# Tuning a helical minibinder against BLOC-1 subunit 7

The surface this binder covered lay along two helical stretches of the target, with leucines, valines and isoleucines bordered by charged side chains. The target was subunit 7 of biogenesis of lysosome-related organelles complex 1 from Chloropicon, possibly just one domain of it. The binder was a 68-residue minibinder with two helices.

Target sequence: MSSTTATETPTSSGRGKGIGAEEGEKQLTQEIVNVIDTSVEECHSEVSLVLESQQELQKSLHRLGGEVQKIFQRLPRSEVAGQTAKIPVLRRRCQRLGTKVKDIQERLSRIATIAESIPSENA

Starting binder: NNGVSGGDVDDYEEAKEDVKDTLRKIISQLNTILSLLEAMPKKSKEIKEIIEETKDYIKELKEIIADL

Co-folded model of the target and the binder:
Amino acid sequence: MSSTTATETPTSSGRGKGIGAEEGEKQLTQEIVNVIDTSVEECHSEVSLVLESQQELQKSLHRLGGEVQKIFQRLPRSEVAGQTAKIPVLRRRCQRLGTKVKDIQERLSRIATIAESIPSENA
Amino acid sequence: NNGVSGGDVDDYEEAKEDVKDTLRKIISQLNTILSLLEAMPKKSKEIKEIIEETKDYIKELKEIIADL
Repeated sequence: MSSTTATETPTSSGRGKGIGAEEGEKQLTQEIVNVIDTSVEECHSEVSLVLESQQELQKSLHRLGGEVQKIFQRLPRSEVAGQTAKIPVLRRRCQRLGTKVKDIQERLSRIATIAESIPSENA
Repeated sequence: NNGVSGGDVDDYEEAKEDVKDTLRKIISQLNTILSLLEAMPKKSKEIKEIIEETKDYIKELKEIIADL
């Protein structure tokens, strides 16, 4: 066994030659795990920064809605006929953009959730 | 002081400028988001789509400013 130790059998097929292969494979596996862990951490951090920036964007979009309403309320009578169609179109474009930005935020939040749920096998 | 405009037209123009200023702020915020997304080292198809959509929204916001 000591020889025996372990001698022979098994498996050692490749014992002398396999040792380098086993160490190389373990090092490659560890390298792949390290790259995956780094990529997950960077993706989560980058998406979190984007989500924080989107909170400020949502505040600005909410403010925009109120400011567009002020245009509509302050439209002078001399402009009503010329502006009647333009201002509702402006409101709809801003509302549609707000919906599209919210959709982006939801997609990014799902990506961040997936990145957090990727298992990290630290052992 | 006496430069106070007394007209509804000045209030209307002020409201339009407020909208333009907020649109410019939103464009700046979207450019920041775009820079963060473009700096990601690996980009999924969904991230690449979000990047292109964000560029389209910036373009539309600039068109809205130009139309005001």

At the start, the binder's first helix and the following loop ran along the target from Pro76 back to Glu42, while its second helix faced Leu90 to Ile111. Every structure and binding effect here came from computation, not experiment. Each variant was built on the baseline, meaning the best design so far, and compared with it. Swaps always refer to binder residues.

## 1. Positions 12 and 18

With threonine in place of Tyr12 and glycine in place of Asp18, predicted binding was reduced. The tyrosine had rested against the target's Ile71, Arg74, Leu75 and Pro76, whereas threonine only grazed Leu75 and Gln83. Position 18 made little contact either way, though glycine may have loosened the helix.

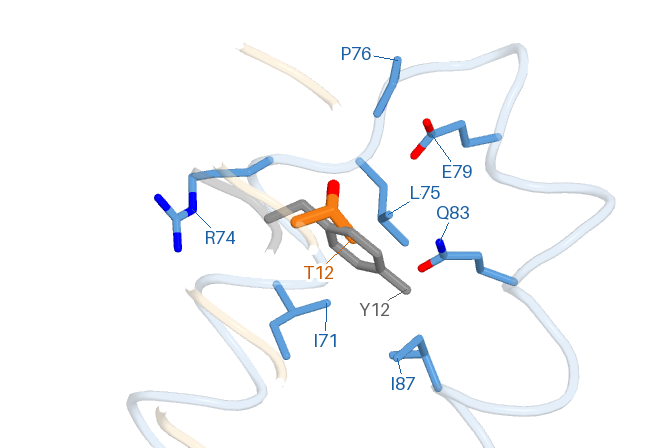
Threonine (orange) in place of Tyr12 (gray), with target residues including Ile71, Arg74, Leu75 and Pro76 in blue. In every panel, a dashed line is a polar contact in that particular model; the description keeps to bonds found in a majority of the models.

## 2. Positions 15 and 37

Leucine in place of Ala15, plus isoleucine in place of Leu37, made the binder less likely to bind, by the model. Ala15 had sat against the target's Lys70 and Ile71, and Leu37 against its Val50. Crowding at the small alanine site is plausible, but no reliable bound structure emerged to check this.

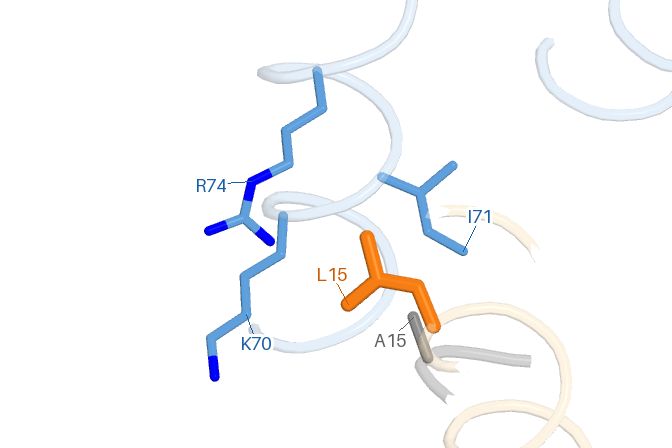
Leucine in place of Ala15, with the target's Lys70, Ile71 and Arg74.

## 3. Positions 33 and 46

Valine in place of Ile33 and lysine in place of Glu46 sharply reduced predicted binding. Ile33 had touched the target's Val50, Ser53 and Gln54, and the binder's Glu46 had formed a salt bridge with the target's Arg107. Lost bulk and charge repulsion could both have contributed, although the model could not place this variant with confidence.

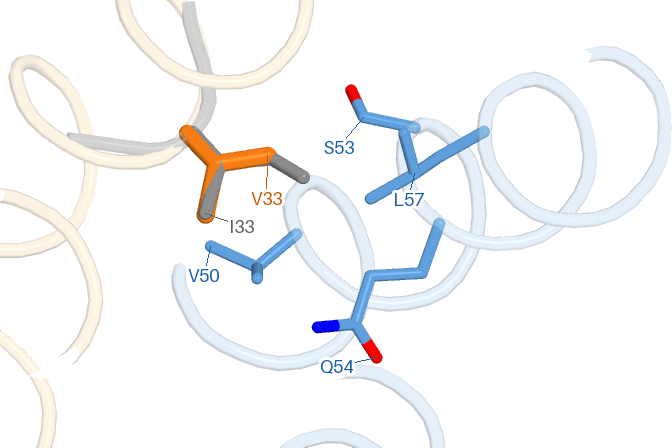
Valine in place of Ile33, overlaid on the earlier design's pose, with the target's Val50, Ser53, Gln54 and Leu57.

## 4. Positions 4 and 36

Predicted binding improved with leucine in place of Val4 and glutamine in place of Leu36. Position 4 had no stable target contact before or after. Leu36 had lain against the target's Leu49 and Val50, and glutamine kept Leu49 while adding a hydrogen bond to Ser53. An amide may suit this partly polar spot, though neither swap was tested alone. This variant became the baseline.

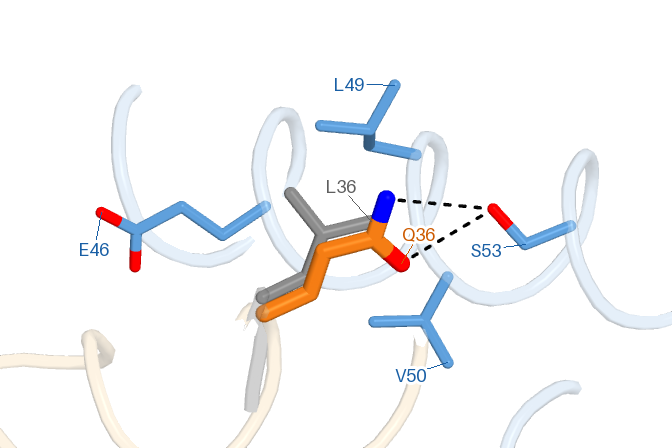
Glutamine in place of Leu36, with the target's Leu49, Val50 and Ser53.

## 5. Positions 46 and 57

Aspartate in place of Glu46, paired with alanine in place of Tyr57, left the design less likely to bind, by the model. Both side chains got shorter. Aspartate lost the salt bridge to the target's Arg107, and alanine only brushed the target's Leu97 and Lys100, where tyrosine had packed against both and against Ile104.

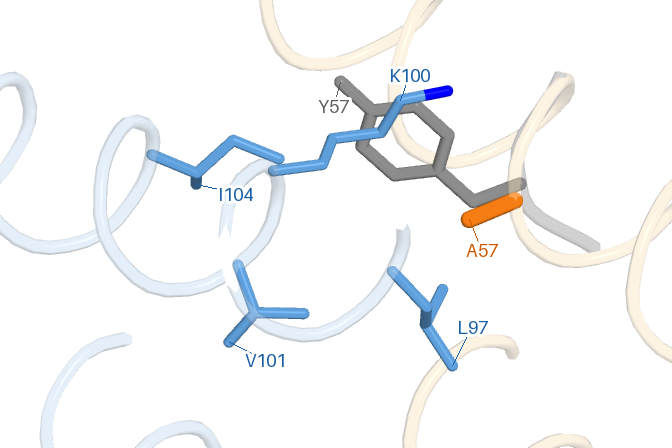
Alanine in place of Tyr57, with the target's Leu97, Lys100, Val101 and Ile104.

## 6. Positions 25 and 68

Putting glycine in place of Lys25 and phenylalanine in place of Leu68 reduced predicted binding. Lysine had only skimmed the target's Ser60. Phenylalanine actually added contact, settling against the target's Ile71 and Leu90, but the binder's Lys16 lost Ile71. The contacts leave the result unclear, and a mid-helix glycine may have cost stability.

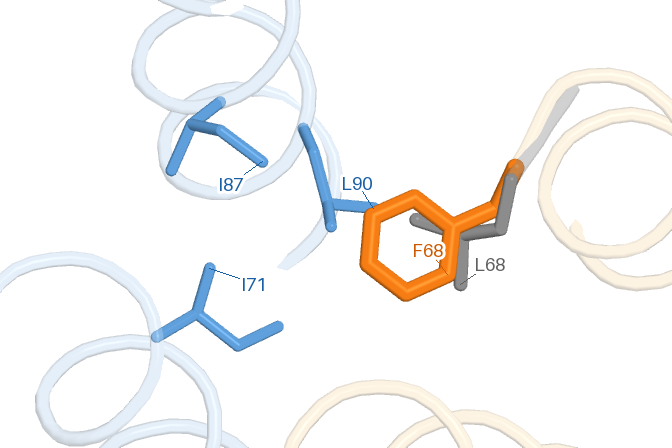
Phenylalanine in place of Leu68, with the target's Ile71, Ile87 and Leu90.

## 7. Positions 19 and 57

With proline in place of Val19 and phenylalanine in place of Tyr57, the binder was far less likely to bind, by the model. No dependable complex was obtained. Val19 had nestled against the target's Glu67, Val68 and Ile71. Proline disrupts helical hydrogen bonding, making it a likelier cause than the loss of tyrosine's hydroxyl.

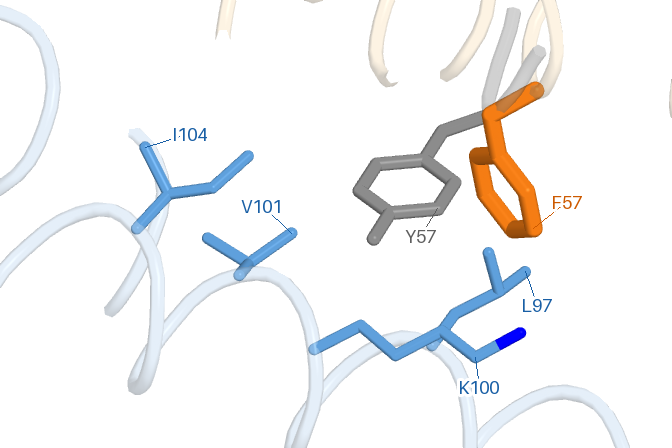
Phenylalanine in place of Tyr57, overlaid on the earlier design's pose, with the target's Leu97, Lys100, Val101 and Ile104.

## 8. Positions 12 and 46

Tryptophan in place of Tyr12 and tyrosine in place of Glu46 reduced predicted binding. Tryptophan kept the target's Ile71 and Leu75 and reached Gln83, but gave up Arg74 and Pro76. The new tyrosine lay against the target's Arg107 and Ile111 without a salt bridge. Larger rings apparently did not make up for what was lost.

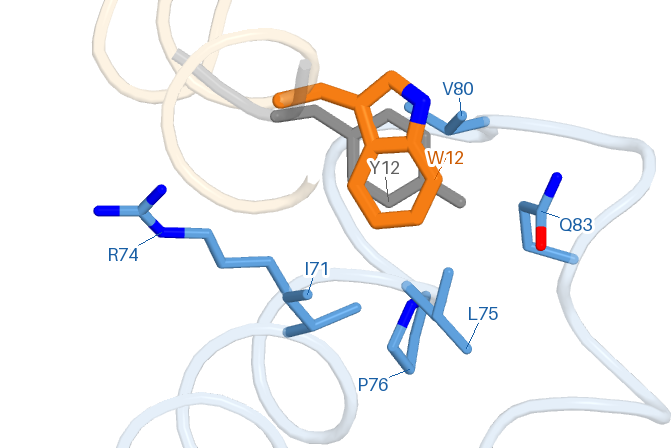
Tryptophan in place of Tyr12, with the target's Ile71, Arg74, Leu75, Pro76 and Gln83.

## 9. Positions 46 and 67

Predicted binding was essentially unchanged by isoleucine in place of Glu46 and valine in place of Asp67. The salt bridges these residues had made to the target's Arg107 and Arg93 disappeared, and isoleucine leaned on the target's Ile111. Neither bridge seems indispensable, perhaps because other binder carboxylates had also paired with those arginines. The baseline stayed.

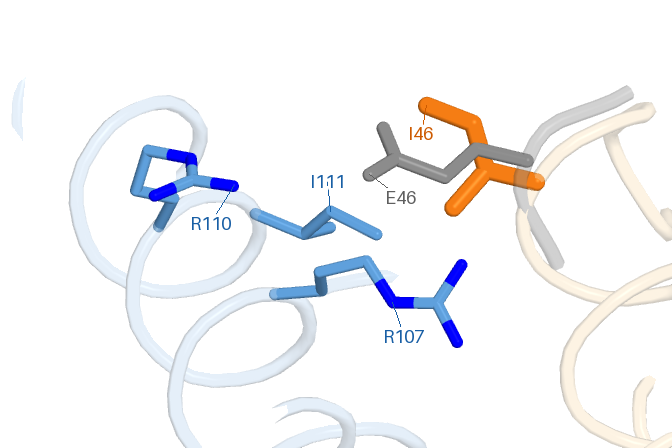
Isoleucine in place of Glu46, with the target's Arg107, Arg110 and Ile111.

## 10. Positions 19 and 47

Isoleucine in place of Val19, with methionine in place of Ile47, greatly reduced predicted binding. Both gained contact: isoleucine added the target's Leu64 and Leu90, and methionine sat more firmly on its Ile111. However, the binder's Tyr12 lost the target's Arg74 and Pro76, and its Lys16 lost Ile71. Extra bulk may have nudged the first helix out of place.

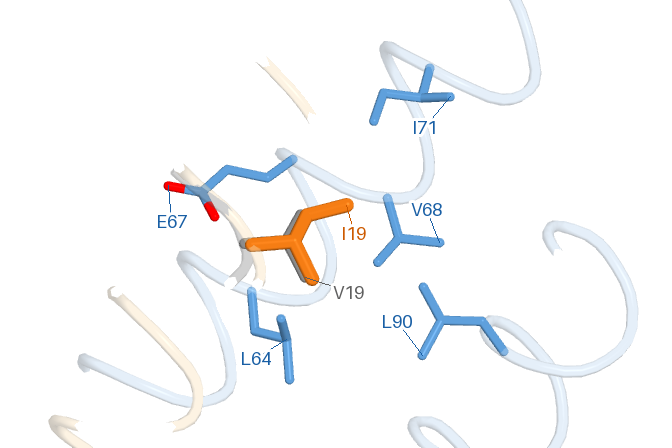
Isoleucine in place of Val19, with the target's Leu64, Glu67, Val68, Ile71 and Leu90.

## 11. Positions 8 and 57

Glutamate in place of Asp8 and isoleucine in place of Tyr57 made the design more likely to bind, by the model. Position 8 stayed only loosely in touch with the target's Arg74 and Pro76, now also brushing Arg77. Isoleucine kept the target's Leu97 and Lys100 and traded Ile104 for Val101, suggesting that a branched aliphatic side chain fits this patch. Both swaps entered the baseline.

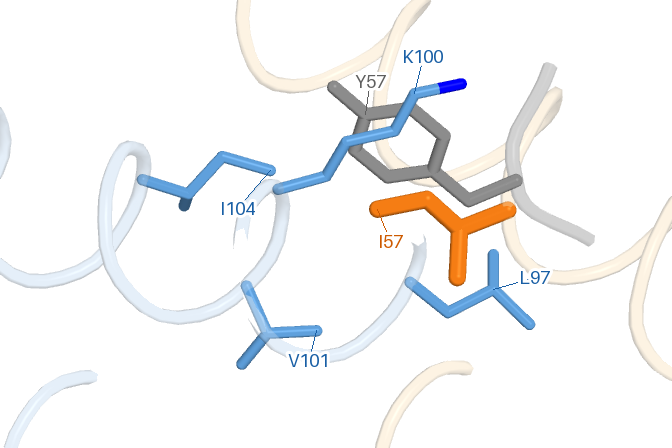
Isoleucine in place of Tyr57, with the target's Leu97, Lys100, Val101 and Ile104.

## 12. Positions 8 and 53

Serine in place of Glu8 and aspartate in place of Glu53 left predicted binding about level. Position 8 remained peripheral. Aspartate preserved the salt bridge to the target's Arg107, touched Ile104 and no longer sat close to the like-charged Asp103. The shorter acid appeared adequate, but neither swap was kept.

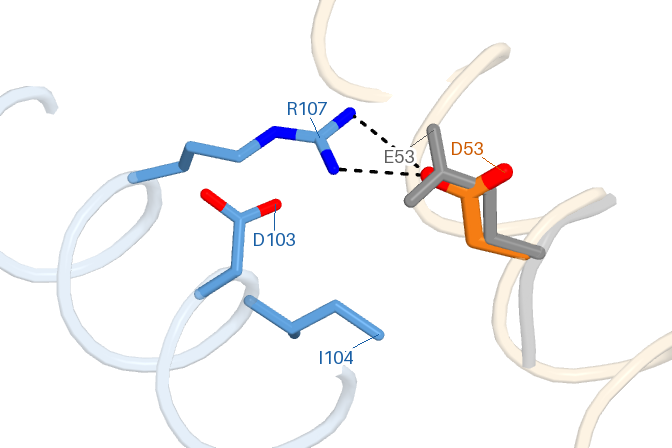
Aspartate in place of Glu53, with the target's Asp103, Ile104 and Arg107.

## 13. Positions 37 and 63

Predicted binding was reduced with arginine in place of Leu37 and aspartate in place of Glu63. Arginine left the target's Val50 to pair with the target's Glu46 and touch Leu108. Aspartate lost the salt bridge to the target's Arg93, and the binder's Glu49 lost its bridge to Arg107. The new ion pair apparently could not offset these disturbances.

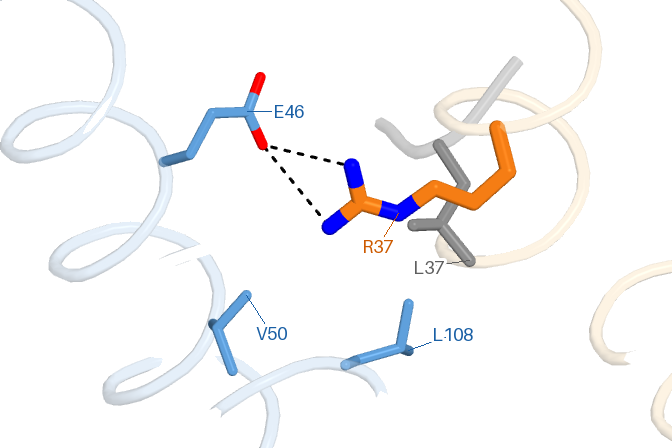
Arginine in place of Leu37, with the target's Glu46, Val50 and Leu108.

## 14. Positions 12 and 29

Leucine in place of Tyr12 and glutamate in place of Gln29 gave a design less likely to bind, by the model. Of tyrosine's target partners, leucine retained only Leu75. Glutamate kept the hydrogen bond to the target's Ser60 but brought a negative charge beside its Glu56. Either effect could explain the drop.

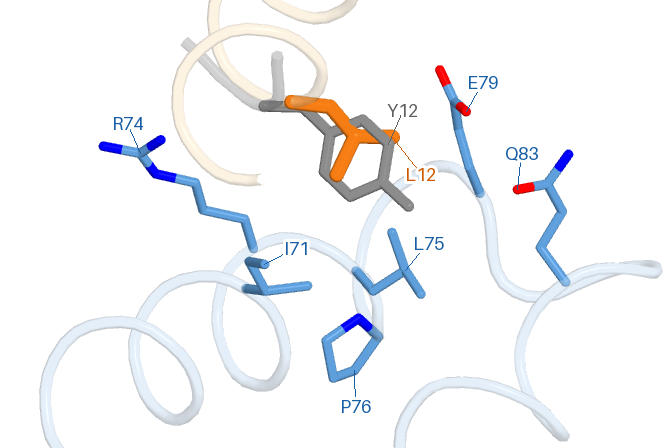
Leucine in place of Tyr12, with the target's Ile71, Arg74, Leu75 and Pro76.

## 15. Positions 46 and 53

Tyrosine in place of Glu46, together with phenylalanine in place of Glu53, reduced predicted binding steeply. Both glutamates had paired with the target's Arg107. Tyrosine hardly reached it, and phenylalanine lay against the target's Lys100 and Ile104. Set beside variant 9, this suggests that Arg107 can spare one acidic partner more easily than both.

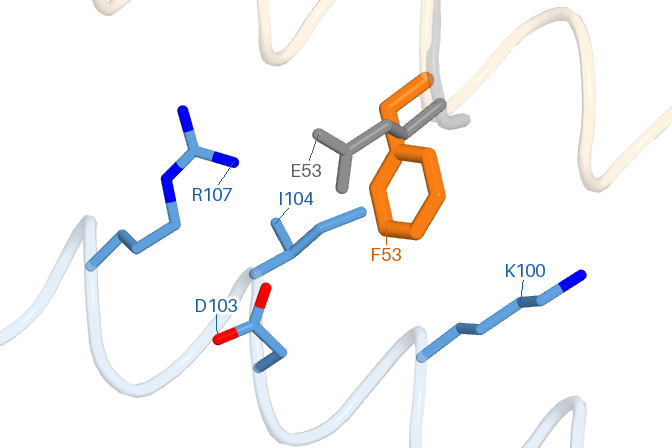
Phenylalanine in place of Glu53, with the target's Lys100, Asp103, Ile104 and Arg107.

## 16. Positions 12 and 26

With glutamate in place of Tyr12 and valine in place of Ile26, the binder was much less likely to bind, by the model. Glutamate held only the target's Ile71. Ile26 had sat among the target's Leu57, Ser60, Leu61 and Leu64, whereas valine met Ser53 as the binder shifted. Weakening both hydrophobic anchors probably let the helix slip.

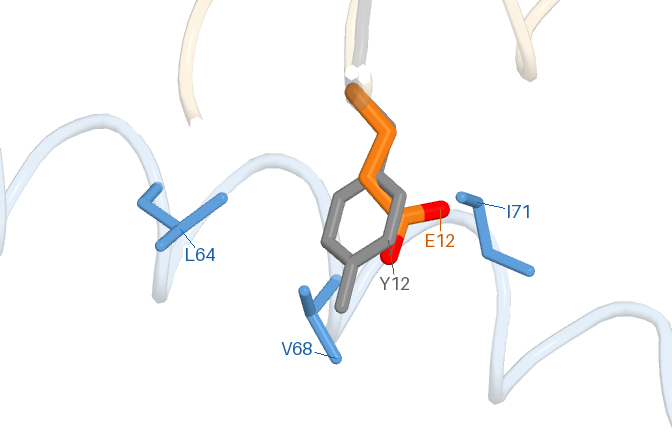
Glutamate in place of Tyr12, with the old binder overlaid on the new pose, beside the target's Leu64, Val68 and Ile71.

## 17. Positions 46 and 50

Tryptophan in place of Glu46 and arginine in place of Ile50 caused a large reduction in predicted binding. Tryptophan covered the target's Arg107, Leu108 and Ile111. Ile50 had fitted against the target's Ile104, Arg107 and Leu108, but arginine kept only Ile104 and put a positive charge beside Arg107. The binder's Glu49 and Glu53 also lost their bridges there, consistent with a disrupted charge network.

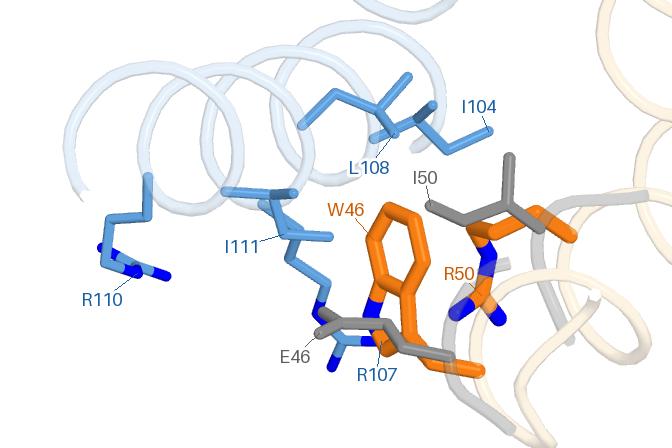
Tryptophan in place of Glu46 and arginine in place of Ile50, with the target's Ile104, Arg107, Leu108 and Ile111.

## 18. Positions 30 and 63

Asparagine in place of Leu30 and serine in place of Glu63 improved predicted binding. Leu30 had rested on the target's Leu57, while asparagine only grazed Val50. Serine replaced the salt bridge to the target's Arg93 with a hydrogen bond.

The binder also shifted, its Tyr12 leaving the target's Arg74, Leu75 and Pro76 for Leu64 and Val68. The local contacts do not explain the gain, which may reflect a better overall fit in the new position. This became the baseline.

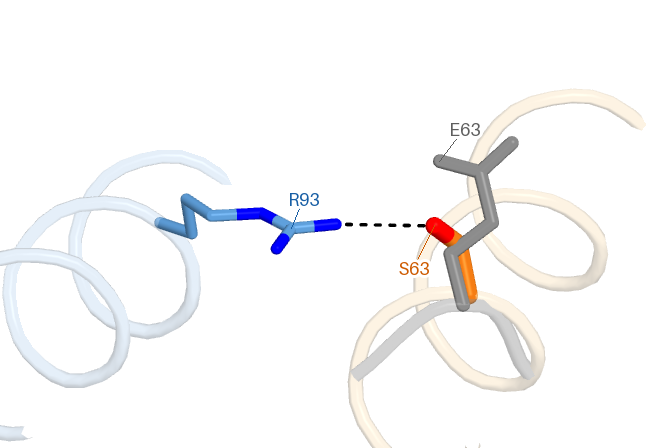
Serine in place of Glu63, with the old binder overlaid on the new pose, beside the target's Arg93.

## 19. Positions 4 and 11

Histidine in place of Leu4 and asparagine in place of Asp11 made no clear difference to predicted binding. In the shifted pose, Leu4 had reached the target's Ile71 and Leu75, which histidine let go. Asparagine stayed against the target's Glu67 without the like-charge clash. These effects may have cancelled or both been minor, and the baseline was retained.

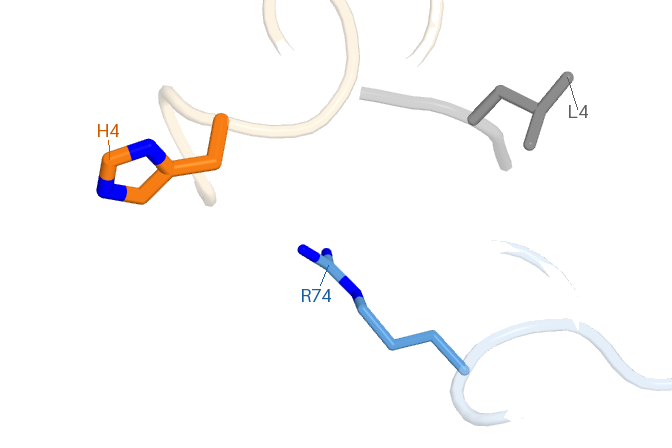
Histidine in place of Leu4, with the old binder overlaid on the new pose, beside the target's Arg74.

## The resulting design and what the target favors

Variant 18 was the best overall, with a confidently modelled interface and predicted binding far better than at the start. It carried Leu4, Glu8, Asn30, Gln36, Ile57 and Ser63.

Final binder: NNGLSGGEVDDYEEAKEDVKDTLRKIISQNNTILSQLEAMPKKSKEIKEIIEETKDIIKELKSIIADL

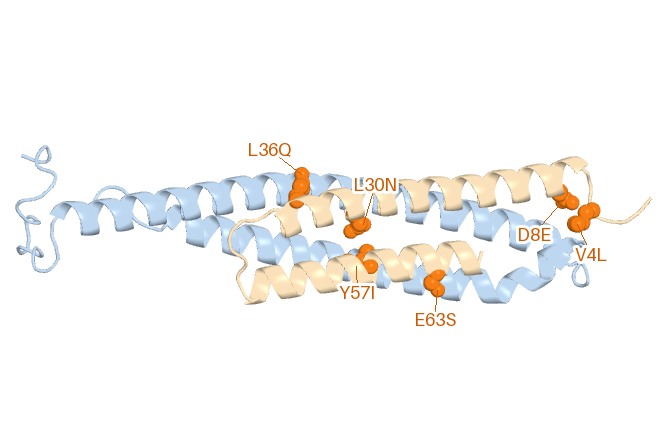
The whole final complex, with the target pale blue, the binder pale orange and side chains that differ from the start as orange spheres.

Because swaps came in pairs and the pose moved, preferences at single positions remain inferences. On the binder's first helix, the predictions favored tyrosine at 12, a compact valine at 19, and aliphatic side chains at 23, 26, 33 and 37. These ended up following the target's hydrophobic stripe from Val68 back to Cys43, with the binder's Gln29 hydrogen bonding to the target's Ser53. Polar residues were accepted at binder positions 30 and 36, although neither remained a firm contact.

On the second helix, the predictions favored isoleucine at 50 against the target's Ile104 and Leu108, and at 57 against its Leu97 and Lys100. They also favored acids around the target's arginines: binder positions 46, 49 and 53 for Arg107, and 60 and 67 for Arg93. Some of these salt bridges could be spared.

By the same predictions, the things to avoid were proline or glycine within the first helix, added bulk at binder positions 15 and 19, trimmed hydrophobic anchors, and positive charge or the loss of several acids near the target's Arg107.